Antibody variants against a bacterial putative Se/S carrier protein-like domain

The starting design is an antibody Fv that sits across strand, helix and loop residues of its target, a bacterial putative Se/S carrier protein-like domain-containing protein. All structures and binding changes here are computational predictions, not experimental observations.

Target sequence: MKEEQAASYGVVLFQSISGALRAEKLLKKQGIDHKLIPVPRHLSSDCGVCLRFLNQNESQIRKTLSGKVEIQSICPL

Starting design: VH: QVQLVQSGAEVKKPGASVKVSCKASGYTFADYTINWVRQAPGQGLEWMGEIVPVIGKTYYDEKFQGRVTMTRDTSISTAYMELSRLRSDDTAVYYCARDEEQGDFSFAYWGQGTTVTVSS VL: DIQMTQSPSFLSASVGDRVTITCRASQSISNDLAWYQQKPEKAPKRLIYKASTLQSGVPSRFSGSGSGTEFTLTISSLQPEDFATYYCQQYEYDPPTFGQGTKLEIK

The two are predicted to dock like this:
């Protein structure tokens, strides 16, 4: 029996809004499910927006953004 | 106290557009999404879309893609929903709603609703 | 999209009765489920979120339970002000989706 996941989503935190927008554009091009949302209350970042993604896609998210967009961190939602 | 106050009732002809406003108070407007939900007479609730106020980014349900535009004016803490090319089946009460936590679609606070009637 | 199916669609009950309304999701939504009460010509009011957490100010006769695909809303002793339509809503996956509603009427 698979362990029930506490949350289906993670978030990518950015140091700037421009970084968040660039990441969205890259993920859209790759067809990877994502959404820009306000940074959740339990997290903080240098800007007020983060990118939400399905946890199952985390490795693809890291691969797509690596070397192309500076990220602050990747956290559970 | 969180409060969402919407603009008044509208009567429109098919083919027209309607723009509903939602003025927020009692919290930091930029920190939470504003969602739009409608309810046709005698029917259930239907999520239409949302706006992230800090950047103006929108996400629409595919049913409304191409006809709905959601905007905001952060200087007056107000969100807007515009629905174009109205049809008689767009007759509904339109609500704005805010989540309890940032990025959560469970809606703790609701506007009073705006009745839009589309008739020939 | 996640389909949310409520049962029953209509329920007639007396003041003092224990009432249970169920909500089934087409796939697991963990505990990301809310319950709303809506009275005629009024906006919905959130009663419960995270399946079982009672909204502040909501009477303790309301309770929620369940996880995964099956959820219940229970009113332990029905009061006159509880006659309304009740909706469940999942918020685990986009888009958020609502059940079709359960209308609770006084007998």
């Amino acid at each position: 029996m698979k362990e029930e996941q506490a949350a289906s989503y993670g978030v990518v935190l950015f140091q700037s809004i421009s970084g968040a927008l660039r990441a969205e554009k890259l993920l859209k091009k790759q067809g990877i499910d994502h959404k820009l949302i306000p940074v959740p209350r339990h997290l903080s970042s240098d800007c007020g927006v983060c990118l939400r993604f399905l946890n199952q896609n985390e490795s693809q998210i890291r691969k797509t953004l690596s070397g192309k967009v500076e990220i602050q961190s990747i956290c559970p939602l | 106290q969180v409060q969402l106050v919407q603009s008044g009732a509208e009567v429109k002809k098919p083919g027209a557009s309607v723009k509903v406003s939602c003025k927020a108070s009692g919290y930091t407007f930029a920190d939470y999404t504003i969602n739009w939900v409608r309810q046709a007479p005698g029917q259930g609730l239907e999520w239409m879309g949302e706006i992230v106020p800090v950047i103006g980014k929108t996400y629409y349900d595919e049913k409304f893609q191409g006809r709905v535009t959601m905007t905001r004016d952060t200087s007056i803490s107000t969100a807007y929903m515009e629905l174009s090319r109205l049809r008689s089946d767009d007759t509904a009460v339109y609500y704005c709603a805010r989540d309890e936590e940032q990025g959560d679609f469970s809606f703790a606070y609701w506007g009073q609703g705006t009745t839009v009637t589309v008739s020939s | 999209d996640i389909q949310m199916t409520q049962s029953p669609s209509f329920l007639s009950a007396s003041v003092g009765d224990r009432v249970t309304i169920t909500c089934r999701a087409s796939q697991s939504i963990s505990n990301d489920l809310a319950w709303y009460q809506q009275k005629p010509e009024k906006a919905p009011k959130r009663l419960i979120y995270k399946a079982s957490t009672l909204q502040s100010g909501v009477p303790s006769r309301f309770s929620g339970s369940g996880s995964g695909t099956e959820f219940t809303l229970t009113i332990s002793s029905l009061q006159p002000e509880d006659f309304a339509t009740y909706y469940c809503q999942q918020y685990e996956y986009d888009p958020p989706t609502f059940g079709q509603g359960t209308k609770l009427e006084i007998k």

Binder residues carry H: for the heavy chain or L: for the light chain, and target residues have no prefix. Numbering is sequential along each chain.

In CDR-H2, H:Ile55 lies against a hydrophobic patch of Ile17, Leu36 and Val49, while H:Tyr59 rests on Lys35 and Leu36 and hydrogen-bonds to the Leu36 backbone. H:Thr33, H:Val52 and H:Gln102 gather around Pro38. Salt bridges join H:Glu50 to Lys35, H:Lys57 to Glu24, and L:Asp94 to Lys35 and Arg52. This design is the current lead until a replacement improves on it.

What happens to predicted affinity when H:p.Ile55Met is introduced into CDR-H2? Affinity falls. Isoleucine fits against Ile17, Leu36 and Val49, whereas the methionine design cannot be placed reliably on the target. Both side chains are hydrophobic, so the patch may prefer a compact, branched shape to a longer, flexible one. H:Ile55 stays.

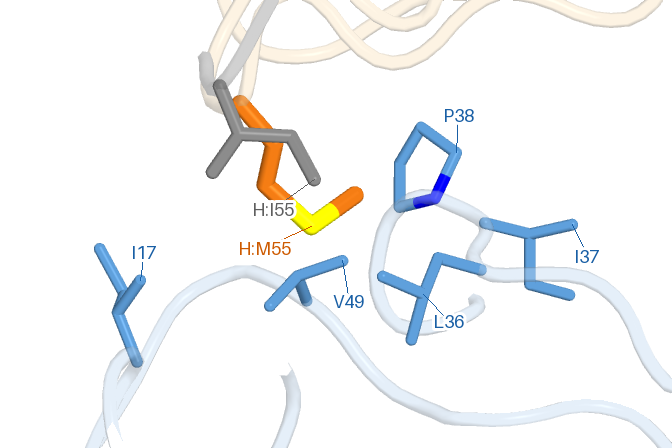
H:p.Ile55Met overlaid on the earlier design's pose, with the old side chain gray, the new one orange, and target residues including Ile17, Leu36 and Val49 blue. Dashes in these pictures mark polar contacts in a single prediction; the description keeps to bonds found in a majority of the models.

Is H:p.Glu50Ile, also in CDR-H2, predicted to enhance affinity, reduce it or leave it alone? It is predicted to reduce it. Glutamate lies against Lys35 and pairs with its positive charge, which isoleucine cannot do. Losing that bridge is a plausible cause, although the model finds no dependable arrangement for this design. The current lead is unchanged.

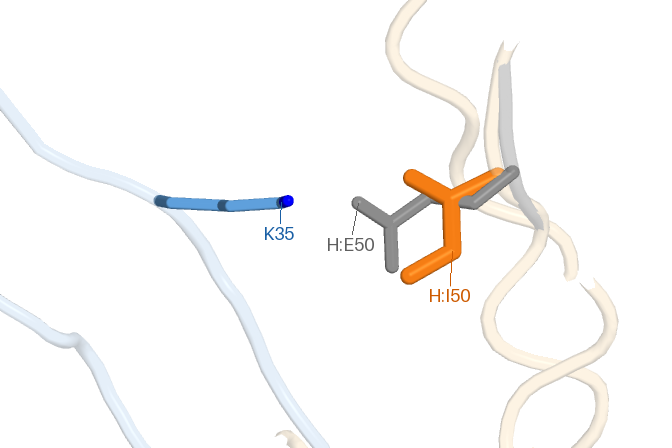
H:p.Glu50Ile overlaid on the earlier design's pose, beside target Lys35.

In the model, does H:p.Phe105Glu in CDR-H3 tighten or loosen the complex? It tightens the complex. Phenylalanine only grazes Lys35 and Arg52, while glutamate forms a salt bridge with Lys35, suggesting that an acid suits this basic surface better. Elsewhere, the L:Glu92 backbone gains a hydrogen bond to Tyr9, and packing is lost between H:Glu50 and Lys35 and between H:Tyr59 and Leu36. This design becomes the current lead.

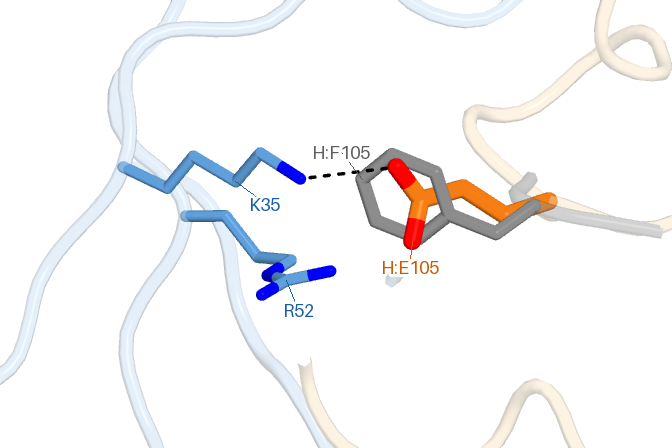
H:p.Phe105Glu with target Lys35 and Arg52.

Does H:p.Glu105Tyr strengthen or weaken the modelled complex? It weakens it. The bridge to Lys35 gives way to glancing contact with Ile37, Arg52 and Leu77. Like phenylalanine, tyrosine finds little to rest against, so charge appears more useful here than aromatic bulk. H:Glu105 is kept.

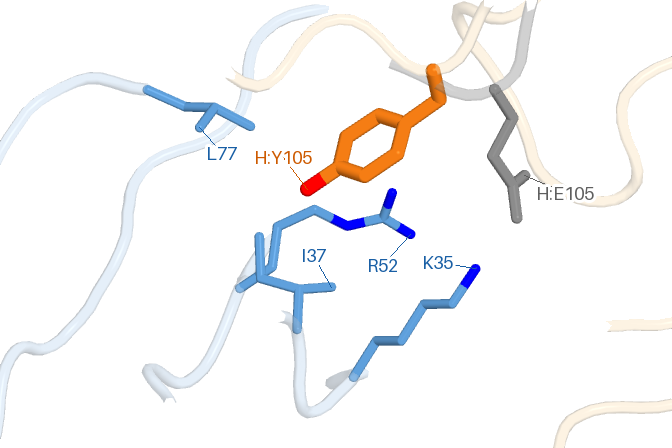
H:p.Glu105Tyr with target Lys35, Ile37, Arg52 and Leu77.

Is H:p.Gln102Pro in CDR-H3 expected to make the binder stickier? Yes, stickier in the model. In the current lead, glutamine leans only on Pro40, but proline lies along Pro38, Val39, Pro40 and Arg41, where a target strand runs into a loop. Its compact ring probably matches this largely nonpolar stretch and may also stiffen CDR-H3. The replacement is carried forward.

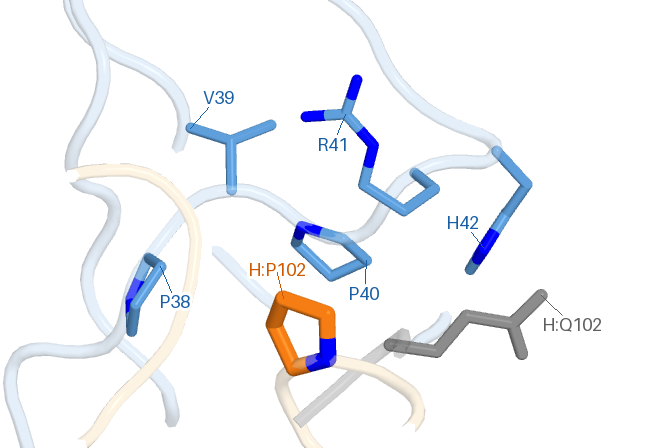
H:p.Gln102Pro with target residues Pro38 through His42.

How does computed affinity respond to H:p.Pro102Glu? It falls sharply. Proline follows the stretch from Pro38 to Arg41, while the glutamate design has no trustworthy placement, so its contacts are unknown. With glutamine and glutamate both trailing proline, a flexible polar side chain seems a poor match here, even with Arg41 nearby. H:Pro102 stays.

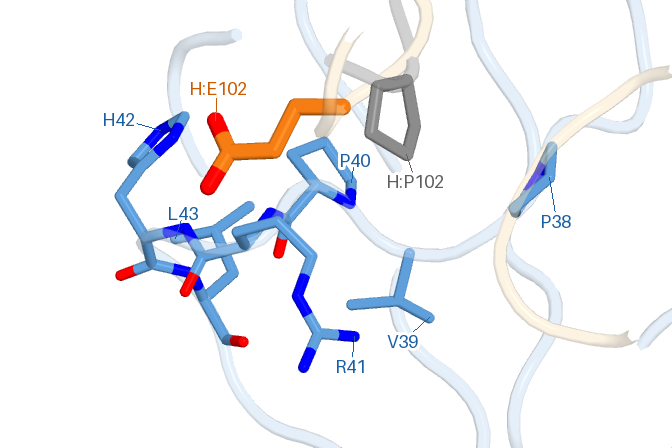
H:p.Pro102Glu overlaid on the earlier design's pose, with target residues Pro38 through Leu43.

How does the model categorise L:p.Asp94Glu in CDR-L3: affinity-enhancing, affinity-reducing or neutral? Affinity-reducing. Either acid rests against Lys35 and bridges to Lys35 and Arg52. Elsewhere, H:Glu50 regains packing against Lys35, the H:Gly103 backbone gains a hydrogen bond to Arg52, and L:Tyr93 loses packing against Ala7. These contacts do not explain the decline. The current lead keeps aspartate.

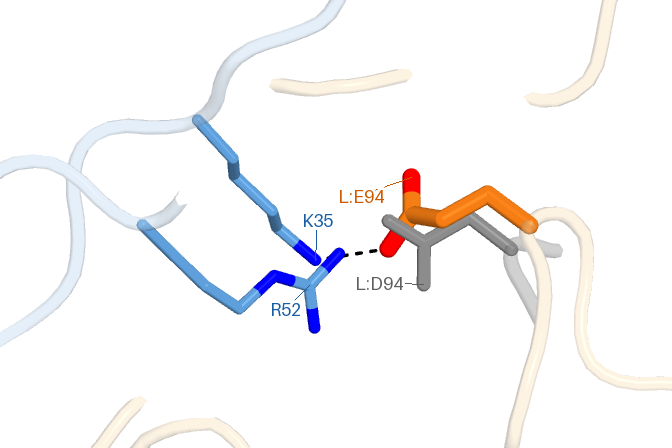
L:p.Asp94Glu with target Lys35 and Arg52.

Is the modelled complex tighter or looser with H:p.Val54Leu in CDR-H2? It is tighter. Valine scarcely reaches Ile17, Gly48 and Val49, whereas the longer leucine settles against them, probably covering more of the hydrophobic patch that H:Ile55 uses. H:Glu101 also gains contact with Pro40 and a hydrogen bond to His42, and L:Glu92 meets Ala6. This design becomes the current lead.

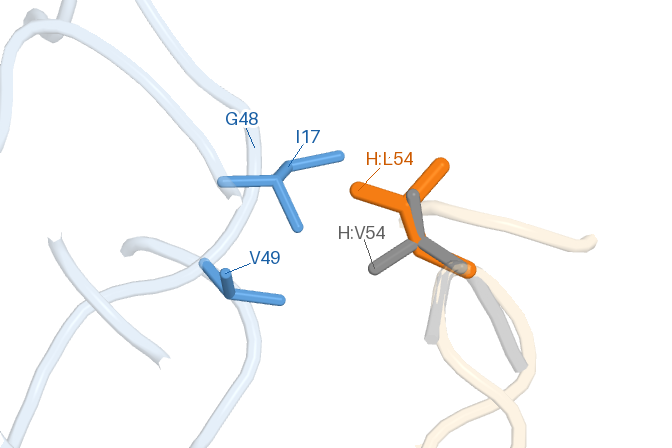
H:p.Val54Leu with target Ile17, Gly48 and Val49.

Does H:p.Tyr59Val in CDR-H2 strengthen or weaken predicted binding? It weakens it greatly. Tyrosine lies against Lys35 and hydrogen-bonds to the Leu36 backbone, but valine keeps no consistent contact with the target. It has no hydroxyl and is presumably too short to reach this strand. H:Thr33 also loses its packing against Pro38. H:Tyr59 is retained.

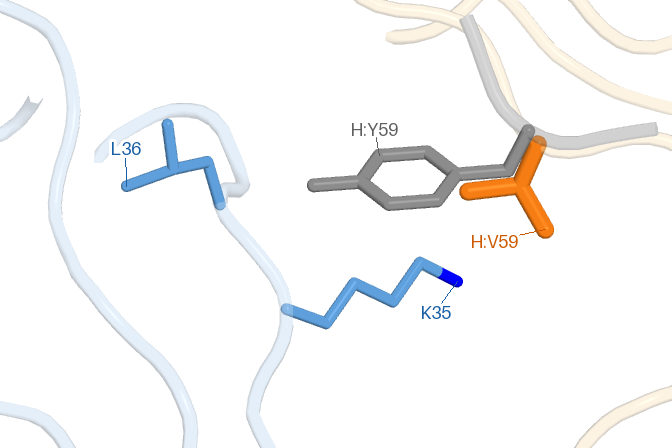
H:p.Tyr59Val with target Lys35 and Leu36.

Does H:p.Tyr59Trp make the modelled binder stickier? No, far less sticky. Tryptophan lies against Lys35 and Leu36 but lacks tyrosine's hydrogen bond to the backbone, suggesting that an aromatic ring alone is not enough. Among other shifts, H:Thr33 loses packing against Pro38, and L:Glu92 trades a hydrogen bond to Ala7 for one to Ser8. The current lead stands.

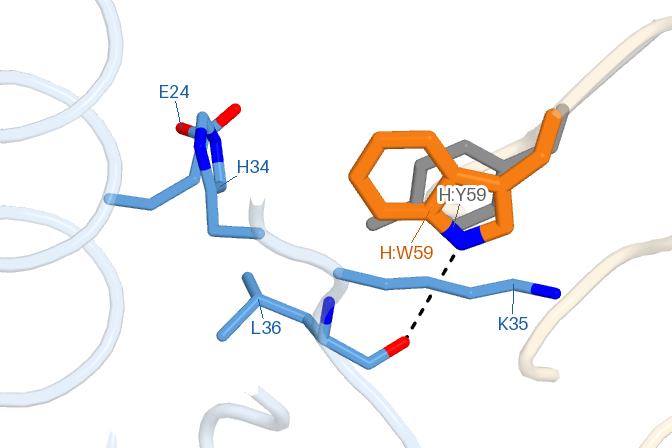
H:p.Tyr59Trp with target Glu24, His34, Lys35 and Leu36.

What does H:p.Glu50Asn do to predicted affinity? Affinity falls. The salt bridge to Lys35 dwindles to a faint touch, and L:Glu92 loses contacts with Ala6 and Ala7 while gaining a hydrogen bond to Ser8. Since polar asparagine and nonpolar isoleucine both fall short, the negative charge is probably what matters. H:Glu50 stays.

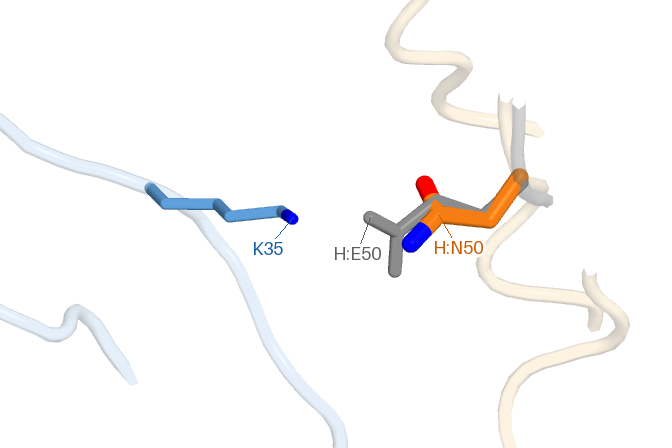
H:p.Glu50Asn with target Lys35.

Is H:p.Thr33Ser in CDR-H1 computed to be affinity-enhancing, affinity-reducing or neutral? Affinity-enhancing. Threonine sits against Pro38, which serine, a methyl group smaller, only brushes. In the light chain, L:Ser28 gains contact with Glu4. The smaller residue may let the Fv settle differently, but the local contacts do not account for the gain. The replacement joins the current lead.

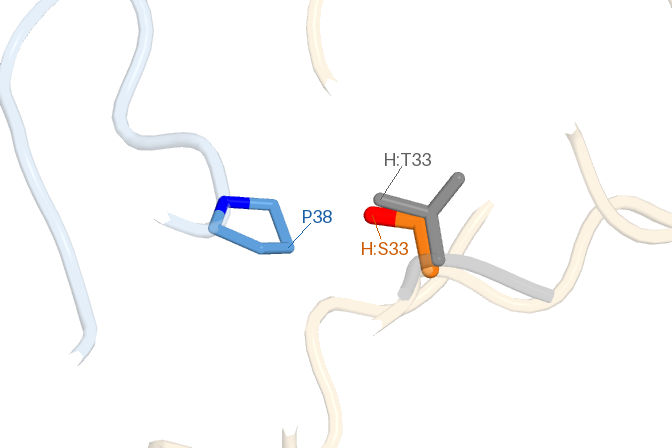
H:p.Thr33Ser with target Pro38.

In the model, does H:p.Ala30Thr in CDR-H1 tighten or loosen the complex? Neither, as predicted binding is about the same. This position makes no lasting target contact with either side chain, so the added hydroxyl and bulk likely have nothing to engage. The current lead keeps alanine.

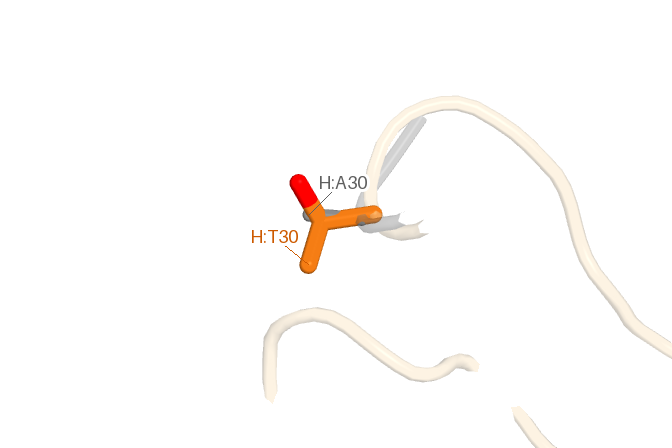
H:p.Ala30Thr, with no target residue near enough to draw.

Is the predicted complex stronger or weaker with H:p.Tyr32Val in CDR-H1? It is weaker. Tyrosine rests against Arg41, while valine merely skims Pro38. H:Glu101 also loses its packing against Pro40 and its hydrogen bond to His42. The broad ring may both support the arginine and help hold CDR-H3 against this target loop. H:Tyr32 is kept.

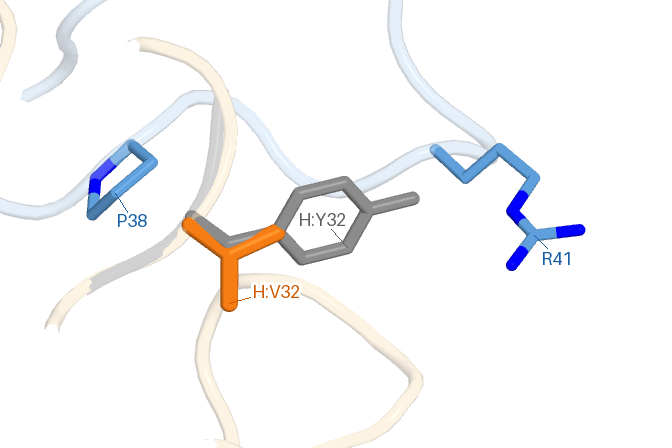
H:p.Tyr32Val with target Pro38 and Arg41.

Is H:p.Tyr59Gln predicted to make the binder stickier? No, much less sticky. Where the tyrosine design engages Lys35 and the Leu36 backbone, the model cannot say with confidence how the glutamine design sits. Glutamine can donate hydrogen bonds but has no ring. Taken with valine and tryptophan, this suggests that the site needs both tyrosine's ring and its well-placed hydroxyl. The replacement is not carried forward.

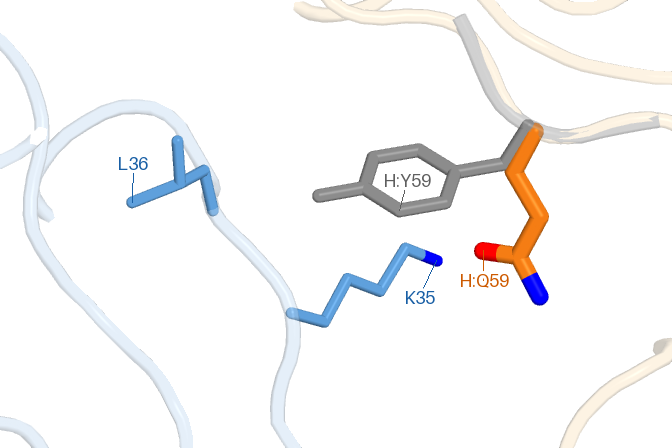
H:p.Tyr59Gln overlaid on the earlier design's pose, with target Lys35 and Leu36.

The best design overall combines H:p.Thr33Ser, H:p.Val54Leu, H:p.Gln102Pro and H:p.Phe105Glu. Its predicted binding is far better than that of the starting design, and its interface is modelled with confidence.

Final design: VH: QVQLVQSGAEVKKPGASVKVSCKASGYTFADYSINWVRQAPGQGLEWMGEIVPLIGKTYYDEKFQGRVTMTRDTSISTAYMELSRLRSDDTAVYYCARDEEPGDESFAYWGQGTTVTVSS VL: DIQMTQSPSFLSASVGDRVTITCRASQSISNDLAWYQQKPEKAPKRLIYKASTLQSGVPSRFSGSGSGTEFTLTISSLQPEDFATYYCQQYEYDPPTFGQGTKLEIK

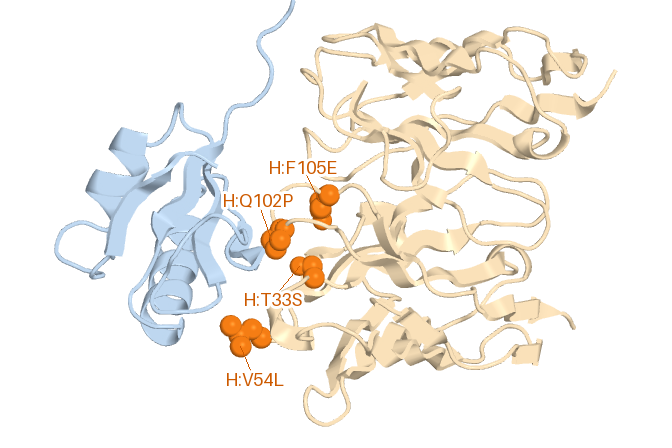
The whole final complex, with the target pale blue, the binder pale orange and side chains that differ from the start as orange spheres.

What does this target want from a binder? Around Lys35 and Arg52, the predictions favor acids: glutamate at H:50 and H:105, and the shorter aspartate at L:94. They strongly favor H:Tyr59 for reaching the Leu36 backbone. The patch around Ile17 and Val49 suits the branched hydrophobic H:Leu54 and H:Ile55. Along Pro38 to His42, the preferred residues are a rigid H:Pro102, an aromatic H:Tyr32 and a small H:Ser33. H:Asp31 and H:Glu101 also engage that stretch, and H:Lys57 pairs with Glu24, though no replacement tests them.

The predictions argue most against replacing H:Tyr59 or putting glutamate at H:102. They also disfavor removing the negative charges facing Lys35, lengthening the acid at L:94, and placing methionine at H:55 or valine at H:32.